The target, an ECF-subfamily RNA polymerase sigma-70 factor from an unclassified Oscillospiraceae bacterium, poses a problem of mixed chemistry. Its helices present tyrosines and aliphatic side chains (V16, Y17, I22, L68, Y71, Y72) beside the polar R13, N64 and E67, so a binder has to cover greasy surface without stranding polar groups. Ours is a nanobody, and both chains are numbered sequentially, without an antibody scheme. All structures and binding outcomes here are computed, and none has been checked by experiment.

Target sequence: MEYVNQYADDVLRLCVYYLGGIEDAKEAFLQVFSEAARKGNPKRTTLFSIVRNVCVADVFPDDNEEELFKYYFGLNDREISEILGKRVLVGA

Starting nanobody: QVQLQESGGGLVMTGGSLRLSCAVSGRTPGILILAWFRQAPGKEREFVSGMNTIFRFTYSADSVKDRFTISRDKTKNTVYLQMNSLKPEDTAVYYCAASRKVTFGGRLRPEEVDYWGQGTQVTVSS

Computed backbone of the complex, before any changes:
């Protein structure tokens, strides 16, 4: 599974961000890749959407999430919008 | 671009406490780590405590980890160092530091710091 090797660290670190610890993140990590297997060869933004669905029950943790995506993972505004399910707020 | 201003230093007796503050101003895009360093007379600047602002992990040097606590008030854009059980060997100029280093951890080497404050003196007397 090429995408598993490629994105495993990213997925685990995002799980750690949402859950606050490595032990909780390990179970979520396995569930994310179990669900991802149904989607063939998911891209990174699809995997991150799955992480959010697995880890976030009702309320987003805080406003660091977009900074995480932008500055830590290096995602652009369109990719972030795909993960969050929002429209891109920048014109044109 | 980024400006860091320390305050809260001073003279304190052995066993006492101080809280240092660092006001962060200017443009701060991509700053992922905030940290405190210190430099005692005749010594090199050394890491004291740091925080990954995204993952909120904190790290402290072994010599201080049970006595000093780094924290942040994001609404005031201020980072703190709570120093308890102070010892004479804690006497130093304390520097606030900020880094764009992309990492999961929170420890910095001095060459990884992008912005330094001017420093605040802490003196611990017997």
């Amino acid at each position: 599974m090429e995408y598993v090797n490629q994105y495993a660290d990213d997925v685990l670190r995002l799980c750690v961000y949402y859950l606050g610890g490595i032990e909780d993140a390990k179970e979520a990590f396995l569930q994310v890749f179990s669900e991802a297997a149904r989607k063939g060869n998911p891209k990174r933004t699809t995997l991150f959407s799955i992480v959010r669905n697995v880890c976030v029950a009702d309320v987003f943790p805080d406003d660091n999430e977009e900074e995480l995506f932008k500055y830590y993972f290096g995602l652009n505004d369109r990719e972030i919008s795909e993960i969050l399910g929002k429209r891109v707020l920048v014109g044109a | 671009q980024v400006q860091l201003q320390e305050s809260g230093g001073g003279l304190v007796m052995t066993g006492g406490s101080l809280r240092l503050s660092c006001a962060v101003s200017g443009r701060t895009p991509g700053i992922l780590i905030l940290a405190w360093f210190r430099q005692a007379p005749g010594k090199e600047r050394e890491f004291v405590s740091g925080m990954n602002t995204i993952f909120r992990f904190t790290y402290s040097a072994d010599s201080v980890k049970d006595r000093f606590t780094i924290s942040r008030d994001k609404t005031k854009n201020t980072v703190y160092l709570q120093m308890n059980s102070l010892k004479p060997e804690d006497t130093a100029v304390y520097y606030c530091a900020a880094s764009r280093k992309v990492t999961f951890g929170g420890r910095l080497r001095p060459e990884e710091v992008d912005y330094w404050g001017q420093g605040t003196q802490v003196t611990v007397s017997s």

The starting design is our first baseline. Mutated residues always belong to the nanobody, and the residues they touch belong to the target.

We begin in CDR2 with T53->N and F55->M. T53 makes a backbone hydrogen bond to N64, while F55 lies against R13, Y17, L68 and Y72. The predicted outcome is a large loss of affinity. The mutant has no reliable docked structure. Flexible methionine may be a poor substitute for a broad ring, though N53 could also disturb the loop.

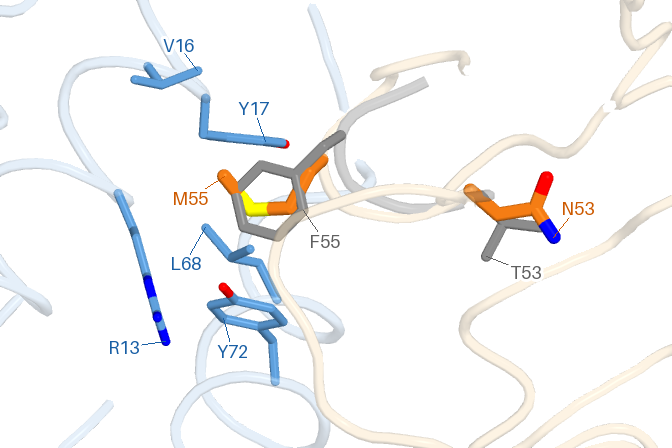
F55->M and T53->N near target R13, Y17, L68 and Y72, with old side chains gray, new ones orange and target residues blue. Dashes in these pictures mark polar contacts in a single prediction; the description keeps to bonds found in a majority of the models.

Next, F55->M comes with L32->M and T103->L. L32 in CDR1 rests on Y71, and T103 in CDR3 grazes Y72. Put simply, the nanobody is predicted to stick much less tightly. Again no placement is convincing. Suspicion falls on the shared F55->M, but neither mutant isolates it.

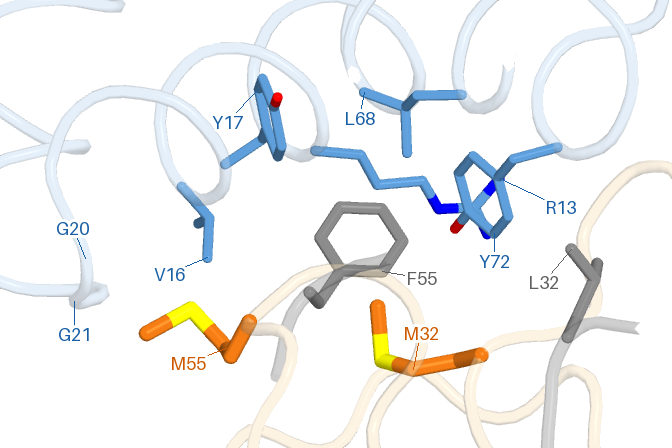
F55->M and L32->M, with target R13, V16, Y17, L68 and Y72.

I54->L, V102->G and F104->L alter two loops. I54 contacts Y17, E67 and L68, V102 meets Y72, and F104 covers R13 and V16. With these mutations, binding is likely to be far poorer. The complex is too uncertain to read, but both CDR3 changes remove nonpolar surface, and glycine may loosen the loop.

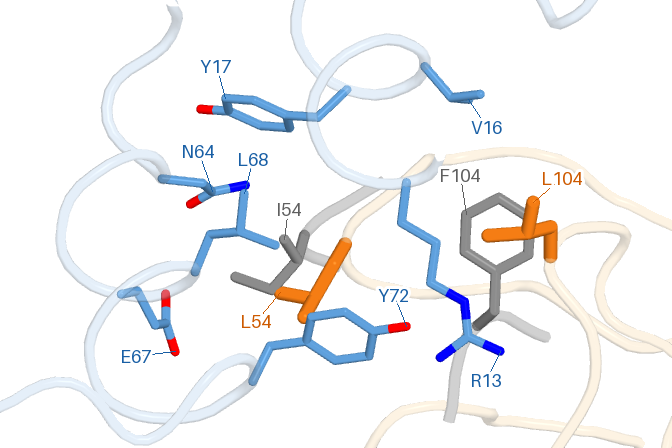
I54->L and F104->L among target R13, V16, Y17, E67 and L68.

F57->I and F104->S replace two rings that touch V16, the latter also touching R13. The prediction is a loss of affinity. No dependable pose emerges, and I suspect the smaller side chains leave V16 poorly covered.

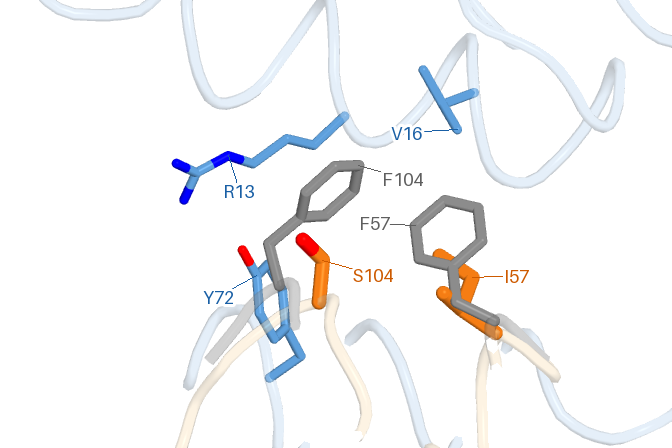
F104->S and F57->I laid onto the earlier design's pose, beside target R13, V16 and Y72.

Now take I54->F, V102->P and T103->Q. I54 sits against Y17, E67 and L68, V102 against Y72, and T103 at the edge of that same ring. Together they are expected to make the nanobody stick more tightly. F54 keeps the isoleucine's partners and adds N64, while P102 and Q103 touch Y72 much as their predecessors did. Elsewhere, nanobody F57 picks up I22, and framework K74 loses its salt bridge to target D63. The larger ring may fill the site better and proline may stiffen CDR3, but their contributions cannot be separated. This mutant becomes the baseline.

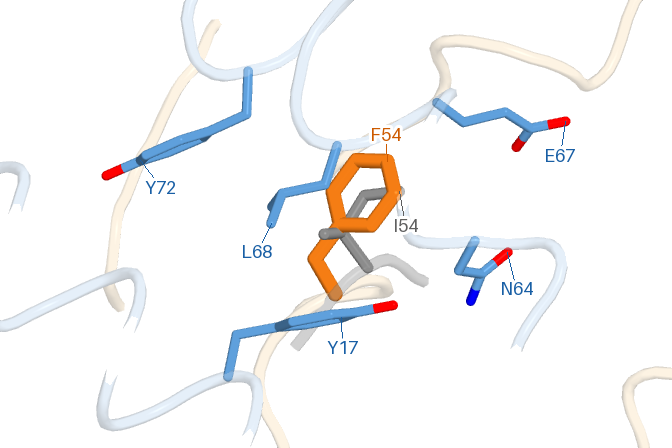
I54->F with target Y17, N64, E67, L68 and Y72.

F54->I and Q103->T restore two original residues, alongside F57->R. In the baseline, F54 spans Y17, N64, E67 and L68, F57 leans on I22, and Q103 skims Y72. Binding is likely to be poorer. I54 does not reach E67, R57 only brushes I22, and T103 stays marginal. Thinner packing at 54 or a charge beside the nonpolar I22 could explain it.

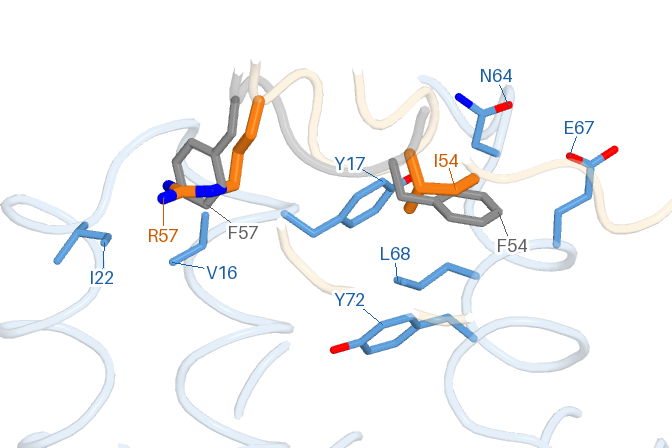
F54->I and F57->R, with target V16, Y17, I22, E67 and L68.

Q103->Y and F104->L shift an aromatic ring one place along CDR3, from the contact with R13 and V16 to a position that hardly reaches Y72. The computed result is a large drop in affinity. With no trustworthy pose, I can only infer that a ring at 103 does not replace one at 104.

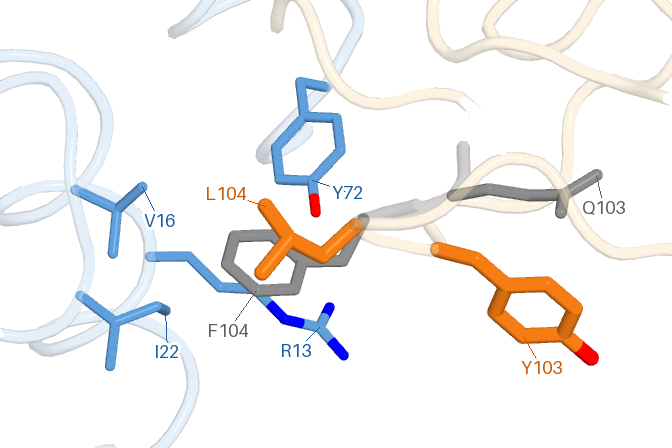
F104->L and Q103->Y near target R13, V16, I22 and Y72.

T53->L, F54->L and F104->S change a light touch on N64, the ring over Y17, N64, E67 and L68, and the ring over R13 and V16. This nanobody is predicted to hold on far less tightly. It finds no settled position, plausibly because two separate patches lose aromatic cover at once.

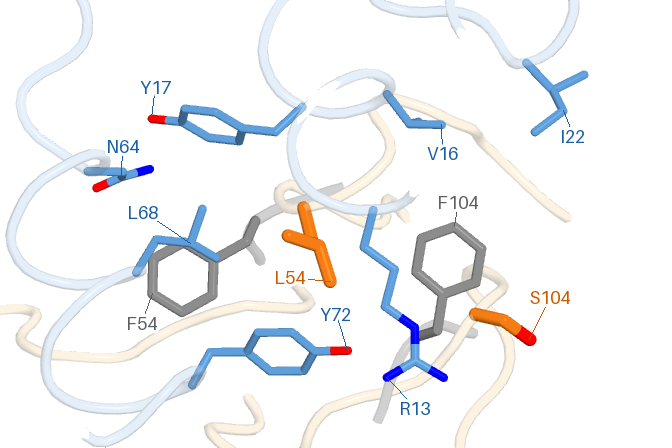
F54->L and F104->S, with target R13, V16, Y17, N64 and L68.

F54->L with F55->Y tests the neighboring CDR2 rings. Both touch Y17, with F54 also on N64, E67 and L68, and F55 on R13 and Y72. We should expect much poorer binding. The docking is unreliable. Leucine offers less surface, and tyrosine's hydroxyl may be buried without a partner.

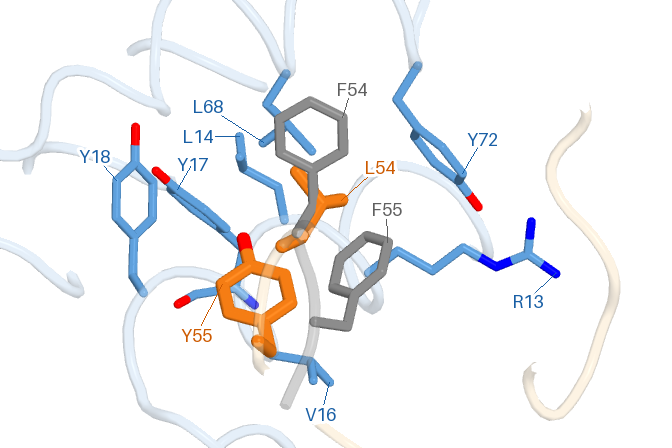
F55->Y and F54->L laid onto the earlier design's pose, among target R13, Y17, L68 and Y72.

F54->R and P102->Q put polar side chains where F54 meets Y17, N64, E67 and L68 and where P102 meets Y72. The predicted outcome is a steep loss of affinity. Arginine could in principle pair with E67, but no credible complex supports that. Burying polar groups against leucine and tyrosine probably costs too much.

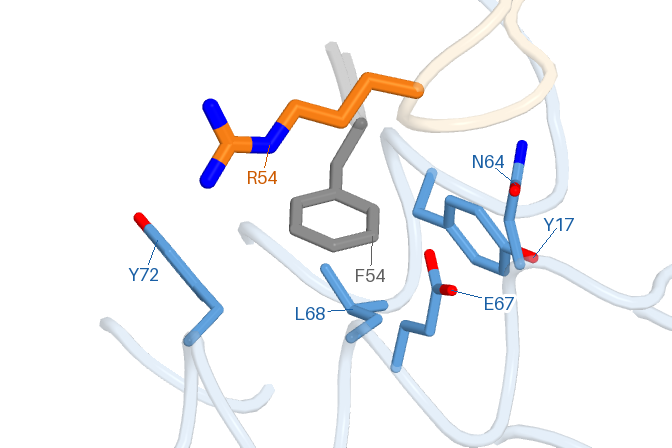
F54->R with target Y17, N64, E67, L68 and Y72.

G30->P and R56->K act at the margins. G30 in CDR1 just grazes Y71, and R56 has no persistent contact in this baseline. The pair is predicted to make the nanobody stick more tightly. P30 now packs against Y71, while K56 stays uninvolved. Proline offers the tyrosine a nonpolar ring and restricts the backbone, so it is the likelier cause, though it is not tested alone. Both mutations pass into the new baseline.

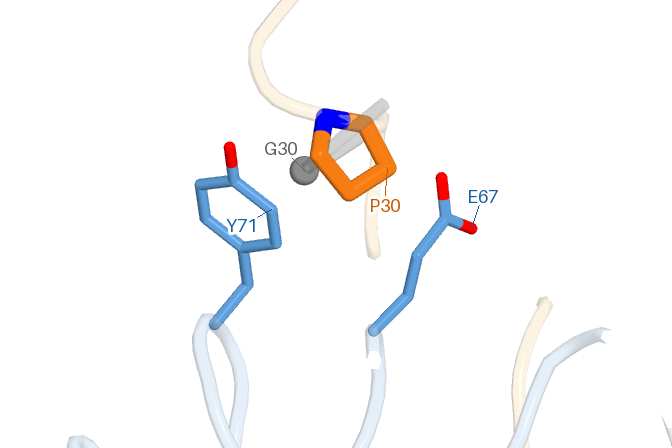
G30->P beside target E67 and Y71.

F54->M and F104->I exchange rings for aliphatic chains. F54 by now touches Y72 as well as Y17, N64, E67 and L68, and F104 remains on R13 and V16. Binding is likely to be far weaker. No pose can be trusted, and the result suggests that hydrophobicity alone is not enough at one or both positions.

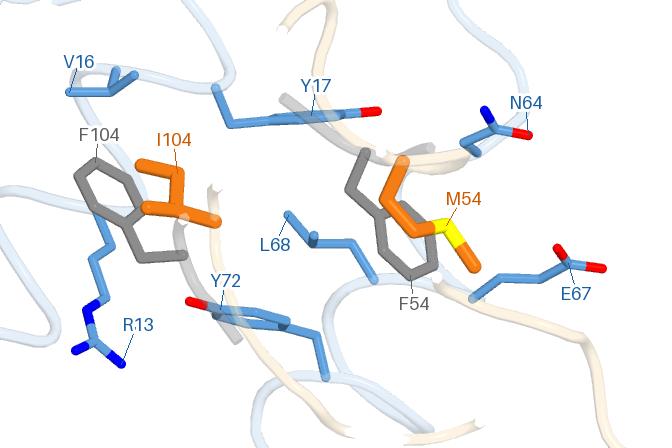
F54->M and F104->I, with target R13, V16, Y17, L68 and Y72.

P30->Q and F104->L replace the proline on Y71 and the ring on R13 and V16. The prediction is a large loss of affinity. Yet both new residues keep those partners, nanobody F55 gains V16, and P102 and Q103 make backbone hydrogen bonds to R13 and Y72 respectively. The contacts do not explain the loss.

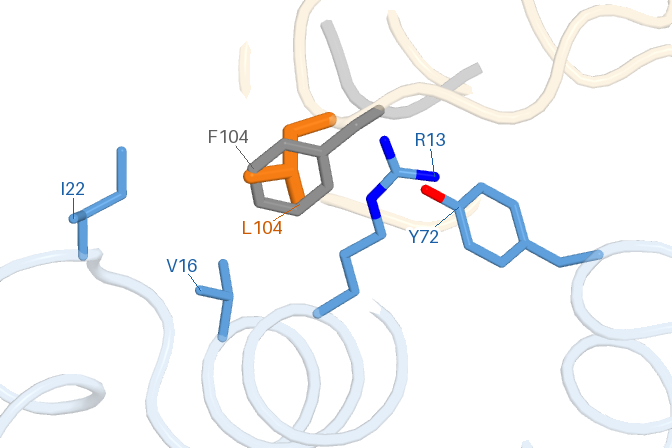
F104->L near target R13, V16, I22 and Y72.

F57->L and G105->S involve a ring lying on V16 and I22 and a CDR3 glycine with no lasting contact. The modelled nanobody sticks more tightly. L57 only skims I22 and S105 makes no steady contact, but nanobody F55 now reaches V16. A smaller residue at 57 may let F55 settle, or serine may steady CDR3. Size cannot be the whole story, since isoleucine at 57 fared poorly, albeit alongside F104->S. This mutant is now the baseline.

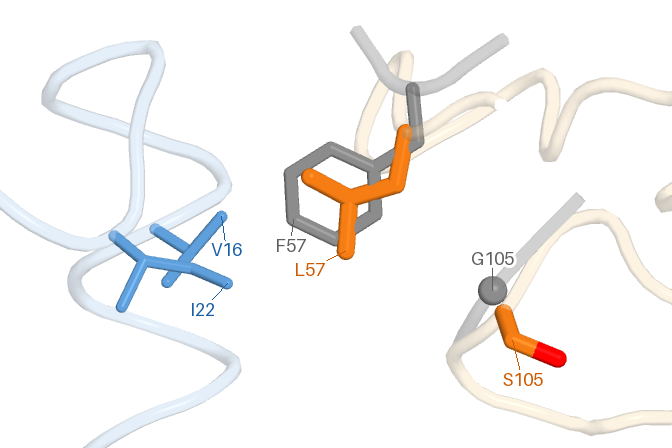
F57->L and G105->S, with target V16 and I22.

T28->S accompanies F54->M. T28 in CDR1 brushes Y71, and F54 contacts Y17, E67, L68 and Y72. Binding is expected to be poorer. S28 loses its light contact, and M54 lies on N64, E67 and L68, away from both tyrosines. Losing those ring-to-ring contacts seems the likelier cause.

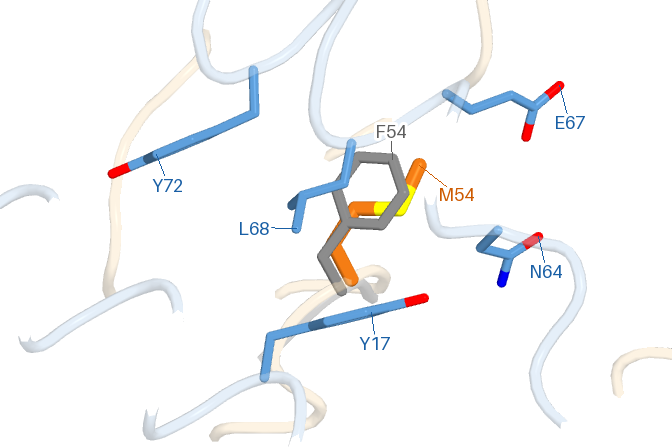
F54->M with target Y17, N64, E67, L68 and Y72.

F54->E and F55->Y alter the rings that share Y17, L68 and Y72, with F54 also on E67 and F55 on R13 and V16. The predicted outcome is a large fall in affinity. There is no dependable pose. Glutamate would bring negative charge into a greasy site next to E67, and the new hydroxyl may add to the penalty.

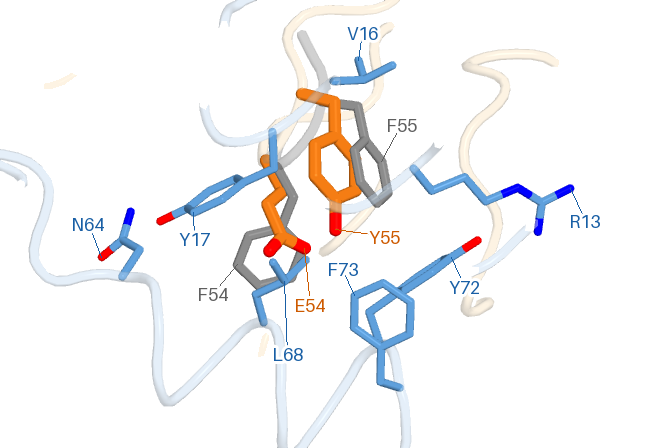
F55->Y and F54->E laid onto the earlier design's pose, near target R13, V16, Y17, L68 and Y72.

The best design overall carries G30->P, I54->F, R56->K, F57->L, V102->P, T103->Q and G105->S. It is predicted to bind far better than the starting nanobody, with a confidently modelled interface.

Final nanobody: QVQLQESGGGLVMTGGSLRLSCAVSGRTPPILILAWFRQAPGKEREFVSGMNTFFKLTYSADSVKDRFTISRDKTKNTVYLQMNSLKPEDTAVYYCAASRKPQFSGRLRPEEVDYWGQGTQVTVSS

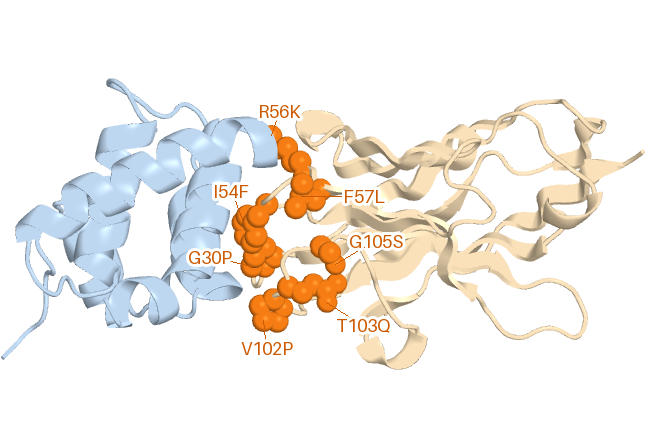
The final complex, with the target pale blue, the nanobody pale orange and side chains that differ from the start as orange spheres.

For this target, the predictions favor three phenylalanines in the binder: F54 and F55 over the target's Y17, L68 and Y72, and F104 joining F55 on R13 and V16. Around them they favor compact nonpolar side chains, with P29 and P30 on Y71, and L32 and P102 on Y72. Framework K74 adds a hydrogen bond to N64, and position 57 does not need a ring. The things to avoid are charge at 54, aliphatic or polar replacements for the three phenylalanines, and probably even an added hydroxyl at 55. Every mutant that replaced one of those rings is predicted to bind worse, although each also carried other mutations, so the case rests on the recurring pattern.